# An antibody against a DUF4160 protein, mutation by mutation

A lysine stands at the end of one of the target's strands, a positive charge next to a phenylalanine and close to several other greasy side chains. The target is a DUF4160 domain-containing protein from Desulfovibrionaceae, possibly a single domain of it, and the binder is an antibody Fv. All structures and outcomes here are computed predictions, untested by experiment.

Target sequence: MLVSGEKLISPTIHRINKIKISLNANDHNSPHIHVVSPDFIVLINIRTCEVFKGQARAAQLNDVLSWVKENQEWLLEEWEKRGK

Starting antibody: VH: QVQLQQSGAEVMKPGASVKISCKGTGYNSTDVFFEWVKQRPGHGLERIGEIYLALGGTNYNEKFRGKATFTADKSSKTAYMQLSSLTSEDSAVYYCARSTEEYTGMDYWGQGTSVTVSS VL: DVLMTQTPLSLPVSLGDQASISCRSSQSLVNENYVTSVEWYLQKPGQSPKLLIYKISNRASGVPDRFSGSGSGTDFTLKISRVEAEDLGVYYCFQSGLSPATFGGGTKLEIK

Computed backbone of the complex, before any changes:
Amino acid sequence: MLVSGEKLISPTIHRINKIKISLNANDHNSPHIHVVSPDFIVLINIRTCEVFKGQARAAQLNDVLSWVKENQEWLLEEWEKRGK
Amino acid sequence: QVQLQQSGAEVMKPGASVKISCKGTGYNSTDVFFEWVKQRPGHGLERIGEIYLALGGTNYNEKFRGKATFTADKSSKTAYMQLSSLTSEDSAVYYCARSTEEYTGMDYWGQGTSVTVSS
Amino acid sequence: DVLMTQTPLSLPVSLGDQASISCRSSQSLVNENYVTSVEWYLQKPGQSPKLLIYKISNRASGVPDRFSGSGSGTDFTLKISRVEAEDLGVYYCFQSGLSPATFGGGTKLEIK
Repeated sequence: MLVSGEKLISPTIHRINKIKISLNANDHNSPHIHVVSPDFIVLINIRTCEVFKGQARAAQLNDVLSWVKENQEWLLEEWEKRGK
Repeated sequence: QVQLQQSGAEVMKPGASVKISCKGTGYNSTDVFFEWVKQRPGHGLERIGEIYLALGGTNYNEKFRGKATFTADKSSKTAYMQLSSLTSEDSAVYYCARSTEEYTGMDYWGQGTSVTVSS
Repeated sequence: DVLMTQTPLSLPVSLGDQASISCRSSQSLVNENYVTSVEWYLQKPGQSPKLLIYKISNRASGVPDRFSGSGSGTDFTLKISRVEAEDLGVYYCFQSGLSPATFGGGTKLEIK
């Protein structure tokens, strides 16, 4: 991306109702996803399946955490393709 | 160097609304959260909520839902908090702070904005 | 909501003393879905809060090594090995691992 935005958030890779899940490109951090809905925003570590940033209640995250656990290997592969 | 510059002090009438700004400089990433914190005289710190600059996602402490509304301008790296239906209990210093995905806490804070609600 | 209880409320010290501030959460901060996050902040008179410790025990950039954090479960501690005049102010613990994120009530560090 150009100088005005040094880092772009990748497009949505998955949706669960109004929850959008995306991966960042060219990220030097641990493998993680961004999970955004109208009511919350969290960042989840793909390897540990733990929220490490943001706020949400447990009930809001059940479907997302289940999906991450079921798709962990695919998410790690997609992370590596994006320059890590 | 990272700096957060907040708008100036406000003196308001009960029932009015006020909008506080917080402009971030010294970094280029939009992958940051702006946190909002209230401090009443003689009281401690109380977290209001946050907005994620890159995508505009918000989280509010339920106590402040309906009282505080967050918006942001990604291009200027400026976050805003509007407080509505002001009462004397809203008189406080309001801080913005930055946090990042590195999970390093609220590493930079604005200077605070004093809001005084007087009848 | 998670209540973070700080003790003592006021901690009078002489310069050079060791100081210890406790923060206790109303429920365990260990959760399988969240990384445990306890932070410590110092607010000096007339200033904004400043981050001292994040993730229980990591010092923020520029924080002297006389500050250390520790703890697990419900009990967390901030220690200052040798108090200096610049350390005076109010110390707050903060947890962000359970929603809503909450501050402790504060501990004022002051000269005897």

Numbering runs sequentially along each chain rather than by an antibody scheme, and that lysine is the target's Lys53. Each variant is compared with the parent, the best design so far, and its mutations carry forward only if it becomes the new parent.

## Loops from both chains

Heavy-chain Leu55, in CDR-H2, packs on target Val36, and heavy-chain Tyr103, in CDR-H3, on Phe52 and Lys53. Light-chain Ser99, in CDR-L3, grazes target Gln55 and Ala56. What should we expect from heavy-chain Leu55→Tyr + heavy-chain Tyr103→Asp + light-chain Ser99→Ala?

Much weaker predicted engagement, with no reliable placement on the target. Losing an aromatic contact and enlarging the leucine could both hurt, but this variant cannot apportion the blame.

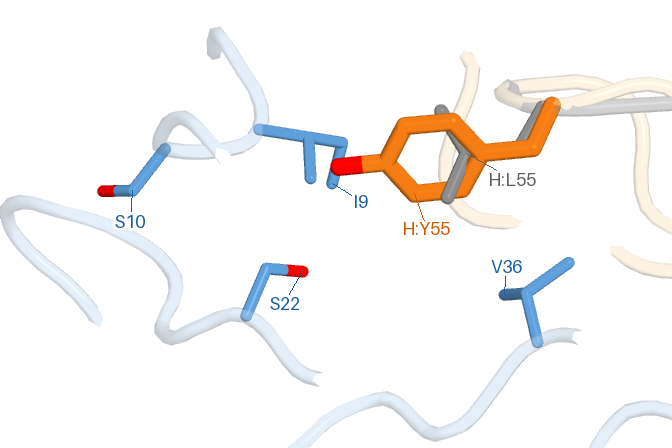
Heavy-chain Leu55→Tyr, overlaid on the parent's pose near target Ile9, Ser10, Ser22 and Val36, with the old side chain gray, the new one orange and the target blue. Dashes in these pictures mark polar contacts in a single prediction; a bond that most other predictions lack is treated as absent in the text.

Light-chain Asn33, in CDR-L1, makes a backbone-to-backbone hydrogen bond with target Val51 and rests on Leu65. Is binding worse or better with Asn33→Leu?

Predicted binding is better, and this becomes the parent. Leucine keeps both contacts and adds packing on target Ala58. A hydrocarbon side chain probably suits these nonpolar helix residues better than an amide does.

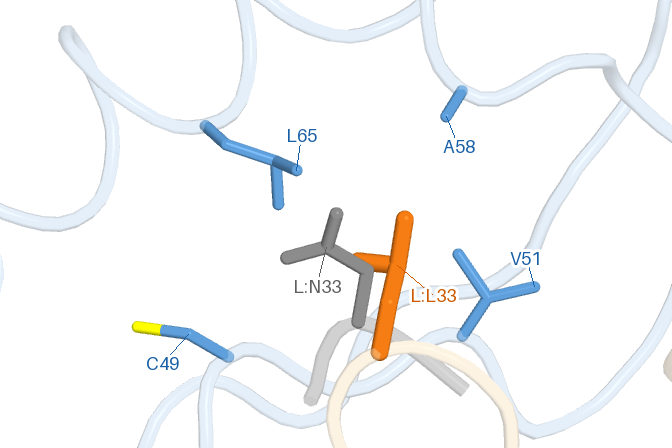
Light-chain Asn33→Leu with target Cys49, Val51, Ala58 and Leu65.

## The heavy chain along the target's strands

Heavy-chain Gly57, in CDR-H2, only brushes target Val36, Ser37 and Ile41. Does Gly57→Ala make a weaker binder?

Yes, the prediction is weaker. Although the new methyl group packs on target Ile41, the loop may need glycine's small size or backbone freedom more than it needs that contact.

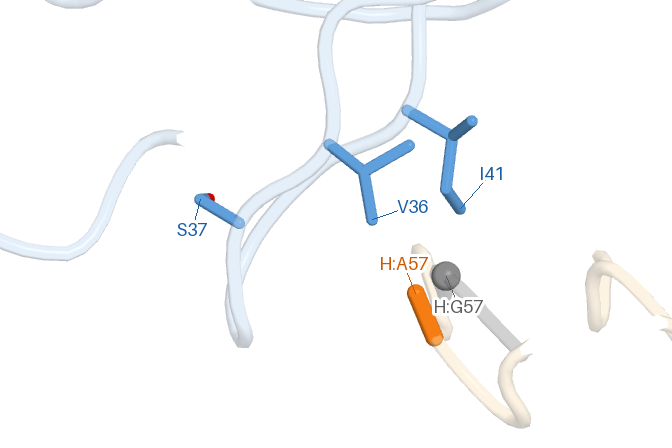
Heavy-chain Gly57→Ala with target Val36, Ser37 and Ile41.

Heavy-chain Ser99, at the base of CDR-H3, hydrogen-bonds to target Lys53. What does Ser99→Asp do to engagement?

It is predicted to fall sharply, leaving no dependable pose. An acid beside a lysine sounds attractive, but heavy-chain Glu35 already forms a salt bridge there. A second carboxylate may crowd the site or repel the first.

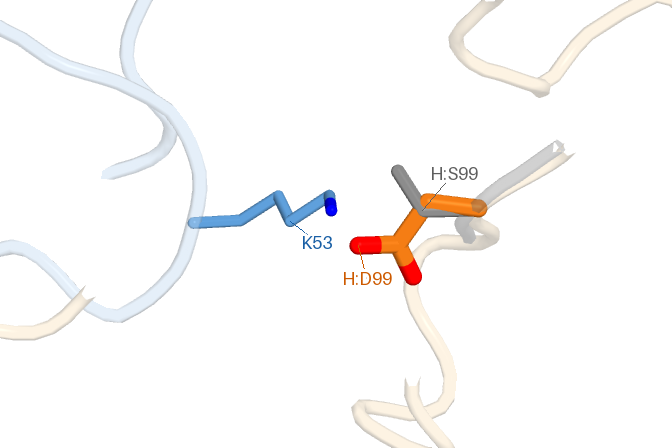
Heavy-chain Ser99→Asp, superimposed on the parent's pose beside target Lys53.

Heavy-chain Thr58 shares a backbone hydrogen bond with target Phe40. Does Thr58→Pro help or hurt?

It hurts badly in the model. The backbone bond survives and heavy-chain Glu50 gains a salt bridge to target Lys53, but neighboring heavy-chain Asn59 stops packing on target Gln55. Proline's rigid ring may distort this stretch of CDR-H2.

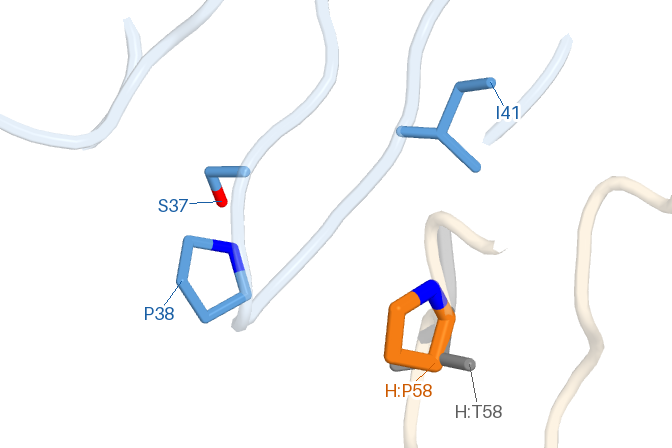
Heavy-chain Thr58→Pro with target Ser37, Pro38 and Ile41.

Heavy-chain Ser29, in CDR-H1, skims target Lys7, while heavy-chain Gly57 and Thr58 lie by target Ile41 and Phe40. Would heavy-chain Ser29→Ala + Gly57→Ala + Thr58→Ser weaken binding?

No, it is predicted to be about equivalent, so the parent stays. In the heavy chain, Ala29 makes no lasting contact, Ala57 packs on target Ile41, and Ser58 loses the backbone bond. Heavy-chain Glu50 and Glu101 gain polar contacts with target Lys53 and His34. Since Gly57→Ala alone is unfavorable, its companions apparently offset it, though we cannot tell which matters.

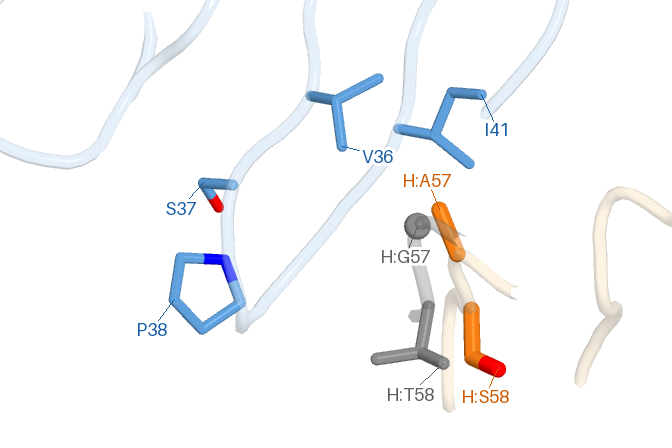
Heavy-chain Thr58→Ser + Gly57→Ala with target Val36, Ser37, Pro38 and Ile41.

Heavy-chain Ser99 still offers its hydroxyl to target Lys53. What follows from Ser99→Gly?

A large drop in predicted engagement. Glycine loses the hydrogen bond and hardly reaches the lysine. Together with the aspartate result, this suggests the spot needs a small, neutral hydrogen-bonding partner.

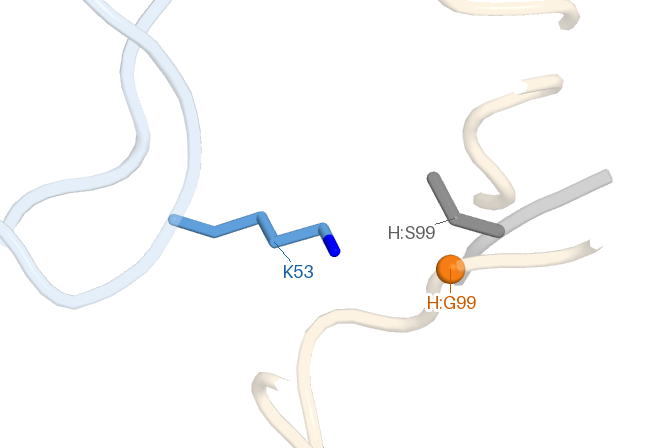
Heavy-chain Ser99→Gly beside target Lys53.

In the current parent, heavy-chain Leu55 packs on both Ile9 and Val36 of the target. Is binding worse or better with Leu55→Tyr by itself?

Worse, the model says. Tyrosine keeps the Val36 contact but loses Ile9, perhaps because a broad, rigid ring cannot settle where a more flexible side chain can.

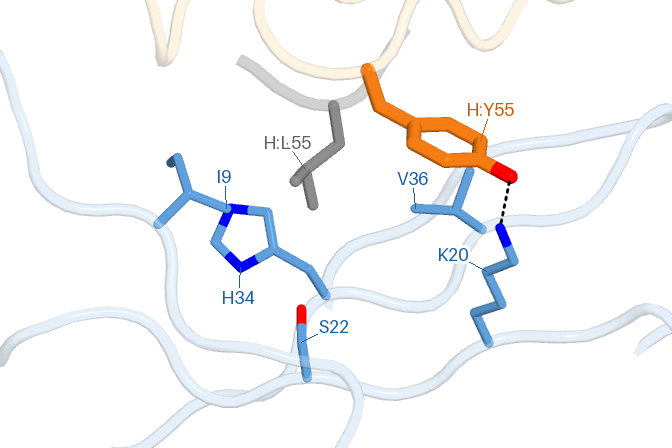
Heavy-chain Leu55→Tyr with target Ile9, Lys20, Ser22, His34 and Val36.

## Around the lysine and the flanking loops

Heavy-chain Thr100 lightly touches target Lys53, and heavy-chain Tyr103 has no steady contact in this parent. Light-chain Ala101 hydrogen-bonds through its backbone to target Gln55. Do heavy-chain Thr100→Asp + heavy-chain Tyr103→Trp + light-chain Ala101→Leu make a weaker binder?

Yes, far weaker by prediction, and no convincing complex emerges. Another acid near the lysine, or the bulk of two larger side chains, could be responsible; none is tested alone.

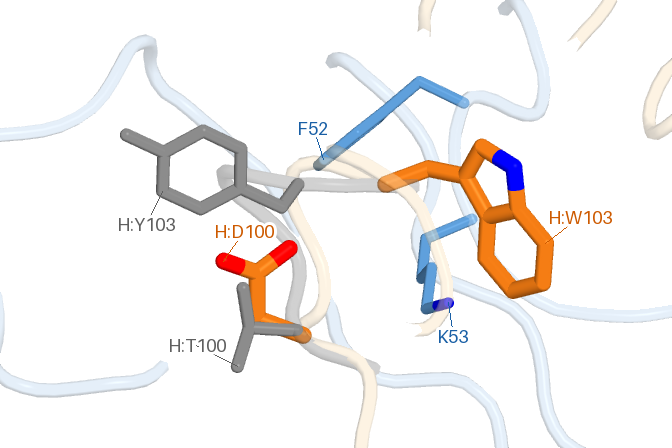
Heavy-chain Tyr103→Trp + Thr100→Asp, overlaid on the parent's pose near target Phe52 and Lys53.

Heavy-chain Ala54 makes only glancing contact with target Ile9. How does engagement respond to Ala54→Gly?

Probably with no real change, and the parent stands. The contact stays marginal, so the methyl group seems to contribute little. A new hydrogen bond from heavy-chain Asp31 to target His34 brings no evident gain.

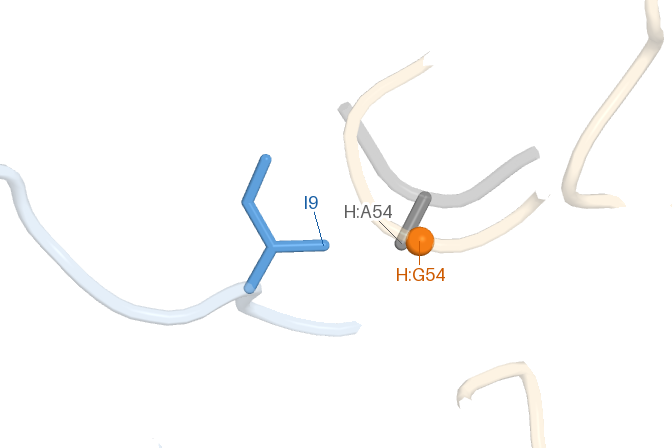
Heavy-chain Ala54→Gly beside target Ile9.

## The light chain and the target's helical side

Light-chain Tyr34 packs on target Val51 and hydrogen-bonds to the backbone of Ala56 and Ala58. Is Tyr34→Phe a step down or a step up?

A step up in predicted binding, giving a new parent. The hydrogen bonds go, but the ring now packs on target Val51, Ala56, Arg57, Ala58 and Leu61, and light-chain Leu33 and Val35 both gain packing on target Val51. Dropping the hydroxyl probably lets the ring nestle into this largely nonpolar patch.

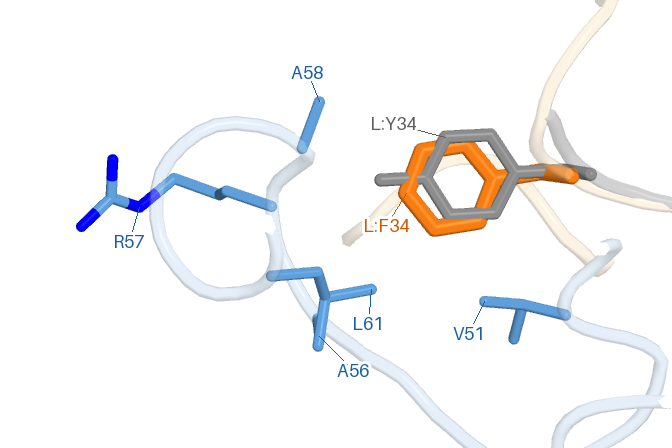
Light-chain Tyr34→Phe with target Val51, Ala56, Arg57, Ala58 and Leu61.

Light-chain Ser37, further along CDR-L1, has no regular contact with the target. Does Ser37→Thr cost any binding?

No, the two are predicted to be roughly equal, and the parent is kept. Threonine also stays clear of the target, as might be expected for such a modest change.

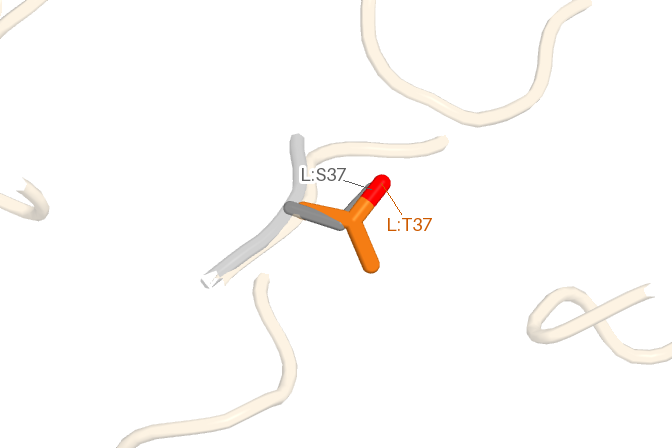
Light-chain Ser37→Thr, with no target residue near enough to draw.

Neither heavy-chain Leu53 nor light-chain Ser37 holds a contact with the target, and light-chain Ser99 just grazes its Gln55 and Ala56. What comes of heavy-chain Leu53→Pro + light-chain Ser37→Thr + light-chain Ser99→Phe?

Stronger predicted engagement, and all three mutations enter the parent. Light-chain Phe99 packs on target Gln55, Ala56 and Arg57, and its backbone hydrogen-bonds to Arg57. Heavy-chain Glu50 gains a bond to the backbone of target Gln55.

Covering this loop with a ring is a plausible explanation, since the other two residues stay off the target and the threonine alone changes little. But the phenylalanine is not isolated, and the proline could help by shaping CDR-H2.

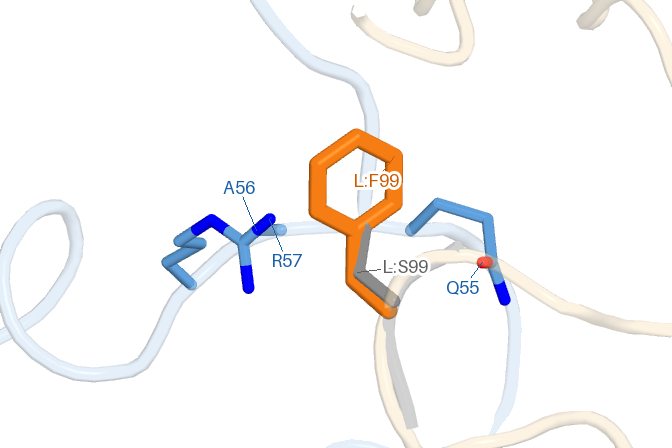
Light-chain Ser99→Phe with target Gln55, Ala56 and Arg57.

## The two flanks of the interface

Heavy-chain Leu55 now packs on target Ile9, His34 and Val36. Light-chain Asn31 brushes target Glu50, and light-chain Leu33 rests on target Ala58 and Leu65. Is binding worse or better with heavy-chain Leu55→Arg + light-chain Asn31→Gln + light-chain Leu33→Phe?

It is computed to be worse. The arginine hydrogen-bonds to target Ser22, Asn24 and the Ser10 backbone, but of the old packing keeps only Val36. The glutamine makes no steady contact, and the phenylalanine loses target Ala58. Lost packing may outweigh the new bonds, though no single mutation can be blamed.

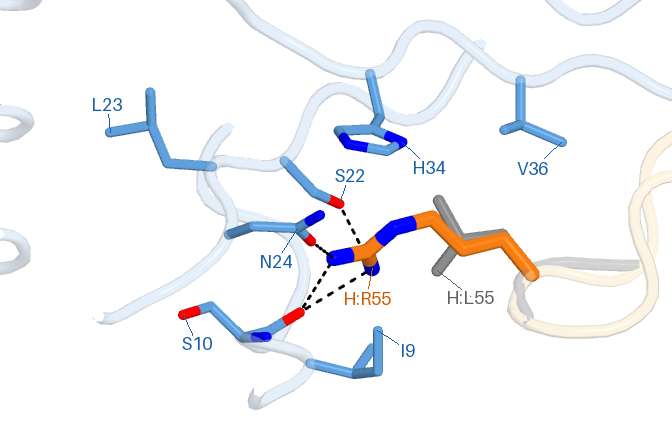
Heavy-chain Leu55→Arg with target Ile9, Ser10, Ser22, Leu23, Asn24, His34 and Val36.

Heavy-chain Gly57 remains in slight contact with target Val36 and Ile41. Would Gly57→Ser make a weaker binder?

Yes, much weaker in the prediction, with no trustworthy pose. As with alanine, a side chain may be awkward to fit here, and a hydroxyl could be especially unwelcome beside two greasy residues.

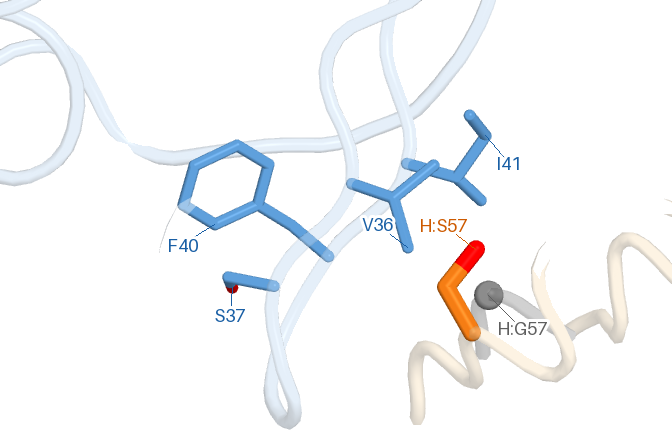
Heavy-chain Gly57→Ser, superimposed on the parent's pose near target Val36, Ser37, Phe40 and Ile41.

Light-chain Leu33 pairs its backbone with target Val51 and packs on Ala58 and Leu65. What is the consequence of Leu33→Lys?

Predicted engagement hardly moves, so leucine stays. Lysine keeps the backbone bond and the Leu65 contact, trading Ala58 for a hydrogen bond to target Asn62. Its long hydrocarbon stem probably stands in for leucine while the charged tip finds a polar partner.

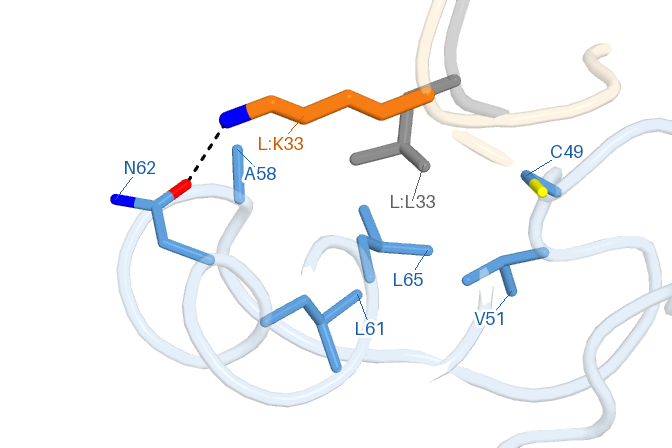
Light-chain Leu33→Lys with target Cys49, Val51, Ala58, Leu61, Asn62 and Leu65.

## CDR-H3 and CDR-H2 against the sheet

Heavy-chain Thr104 sits at the fringe of target Phe52 and Lys53. Is binding worse or better with Thr104→Ser?

Neither; the prediction is essentially unchanged, as is the parent. Serine brushes only the lysine, suggesting that threonine's methyl group does little.

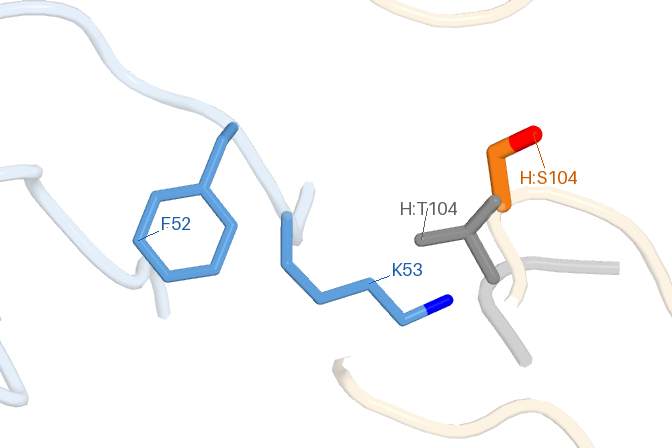
Heavy-chain Thr104→Ser with target Phe52 and Lys53.

Heavy-chain Leu55 still lies against target Ile9, His34 and Val36. Does Leu55→Glu weaken the binder?

No, it is modelled as about equivalent and is not carried forward. Glutamate loses Ile9 but packs on target His34 and Val36 and hydrogen-bonds to Ser22 and His34. Meanwhile, heavy-chain Tyr52 and Glu101 lose their bonds to target His34 and Asn29, respectively. The gains and losses appear to cancel.

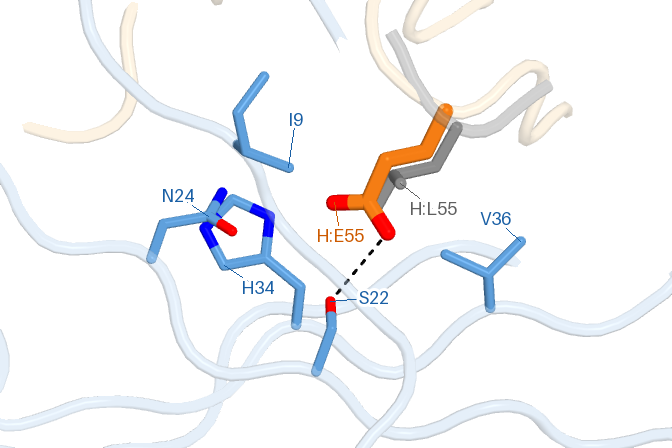
Heavy-chain Leu55→Glu with target Ile9, Ser22, Asn24, His34 and Val36.

## What this target wants

The best design carries heavy-chain Leu53→Pro and light-chain Asn33→Leu + Tyr34→Phe + Ser37→Thr + Ser99→Phe. It is predicted to bind far better than the starting antibody, with a confidently modelled interface.

Its sequence: VH: QVQLQQSGAEVMKPGASVKISCKGTGYNSTDVFFEWVKQRPGHGLERIGEIYPALGGTNYNEKFRGKATFTADKSSKTAYMQLSSLTSEDSAVYYCARSTEEYTGMDYWGQGTSVTVSS VL: DVLMTQTPLSLPVSLGDQASISCRSSQSLVNELFVTTVEWYLQKPGQSPKLLIYKISNRASGVPDRFSGSGSGTDFTLKISRVEAEDLGVYYCFQSGLFPATFGGGTKLEIK

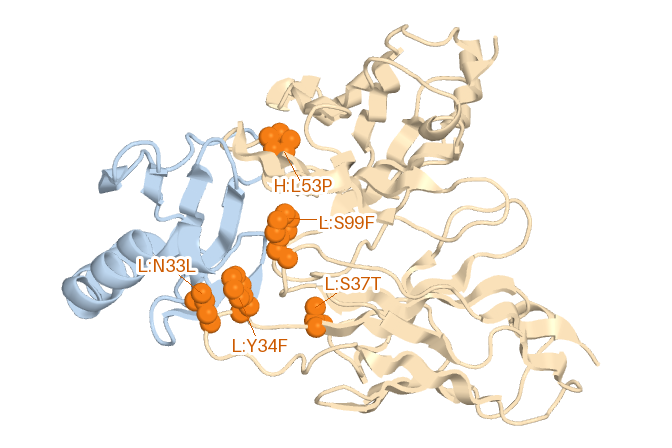
The whole final complex, with the target pale blue, the antibody pale orange and side chains that differ from the start as orange spheres.

The predictions favor nonpolar cover for target Val51, Ala58, Leu61 and Leu65. In the light chain, that means phenylalanine at 34 and leucine, or the long stem of lysine, at 33, while Leu33 and Val35 pair their backbones with target Val51. Light-chain Phe99 covers the target loop from Gln55 to Arg57, though its benefit is seen only alongside other mutations.

At target Lys53, the modelled arrangement is a salt bridge from heavy-chain Glu35, a hydrogen bond from heavy-chain Ser99 and packing from heavy-chain Phe33. Along the strands, heavy-chain Tyr52 meets target His34 and Ile41, and heavy-chain Thr58 bonds to the backbone of target Phe40. Heavy-chain position 55 prefers a medium-sized side chain against target Val36, either leucine or glutamate, and position 57 prefers glycine.

In the heavy chain, the predictions argue against aspartate or glycine at 99, proline at 58, tyrosine at 55, and serine or an uncompensated alanine at 57. Overall, they favor snug nonpolar packing from the light chain, with the polar contacts around the target's lysine left intact.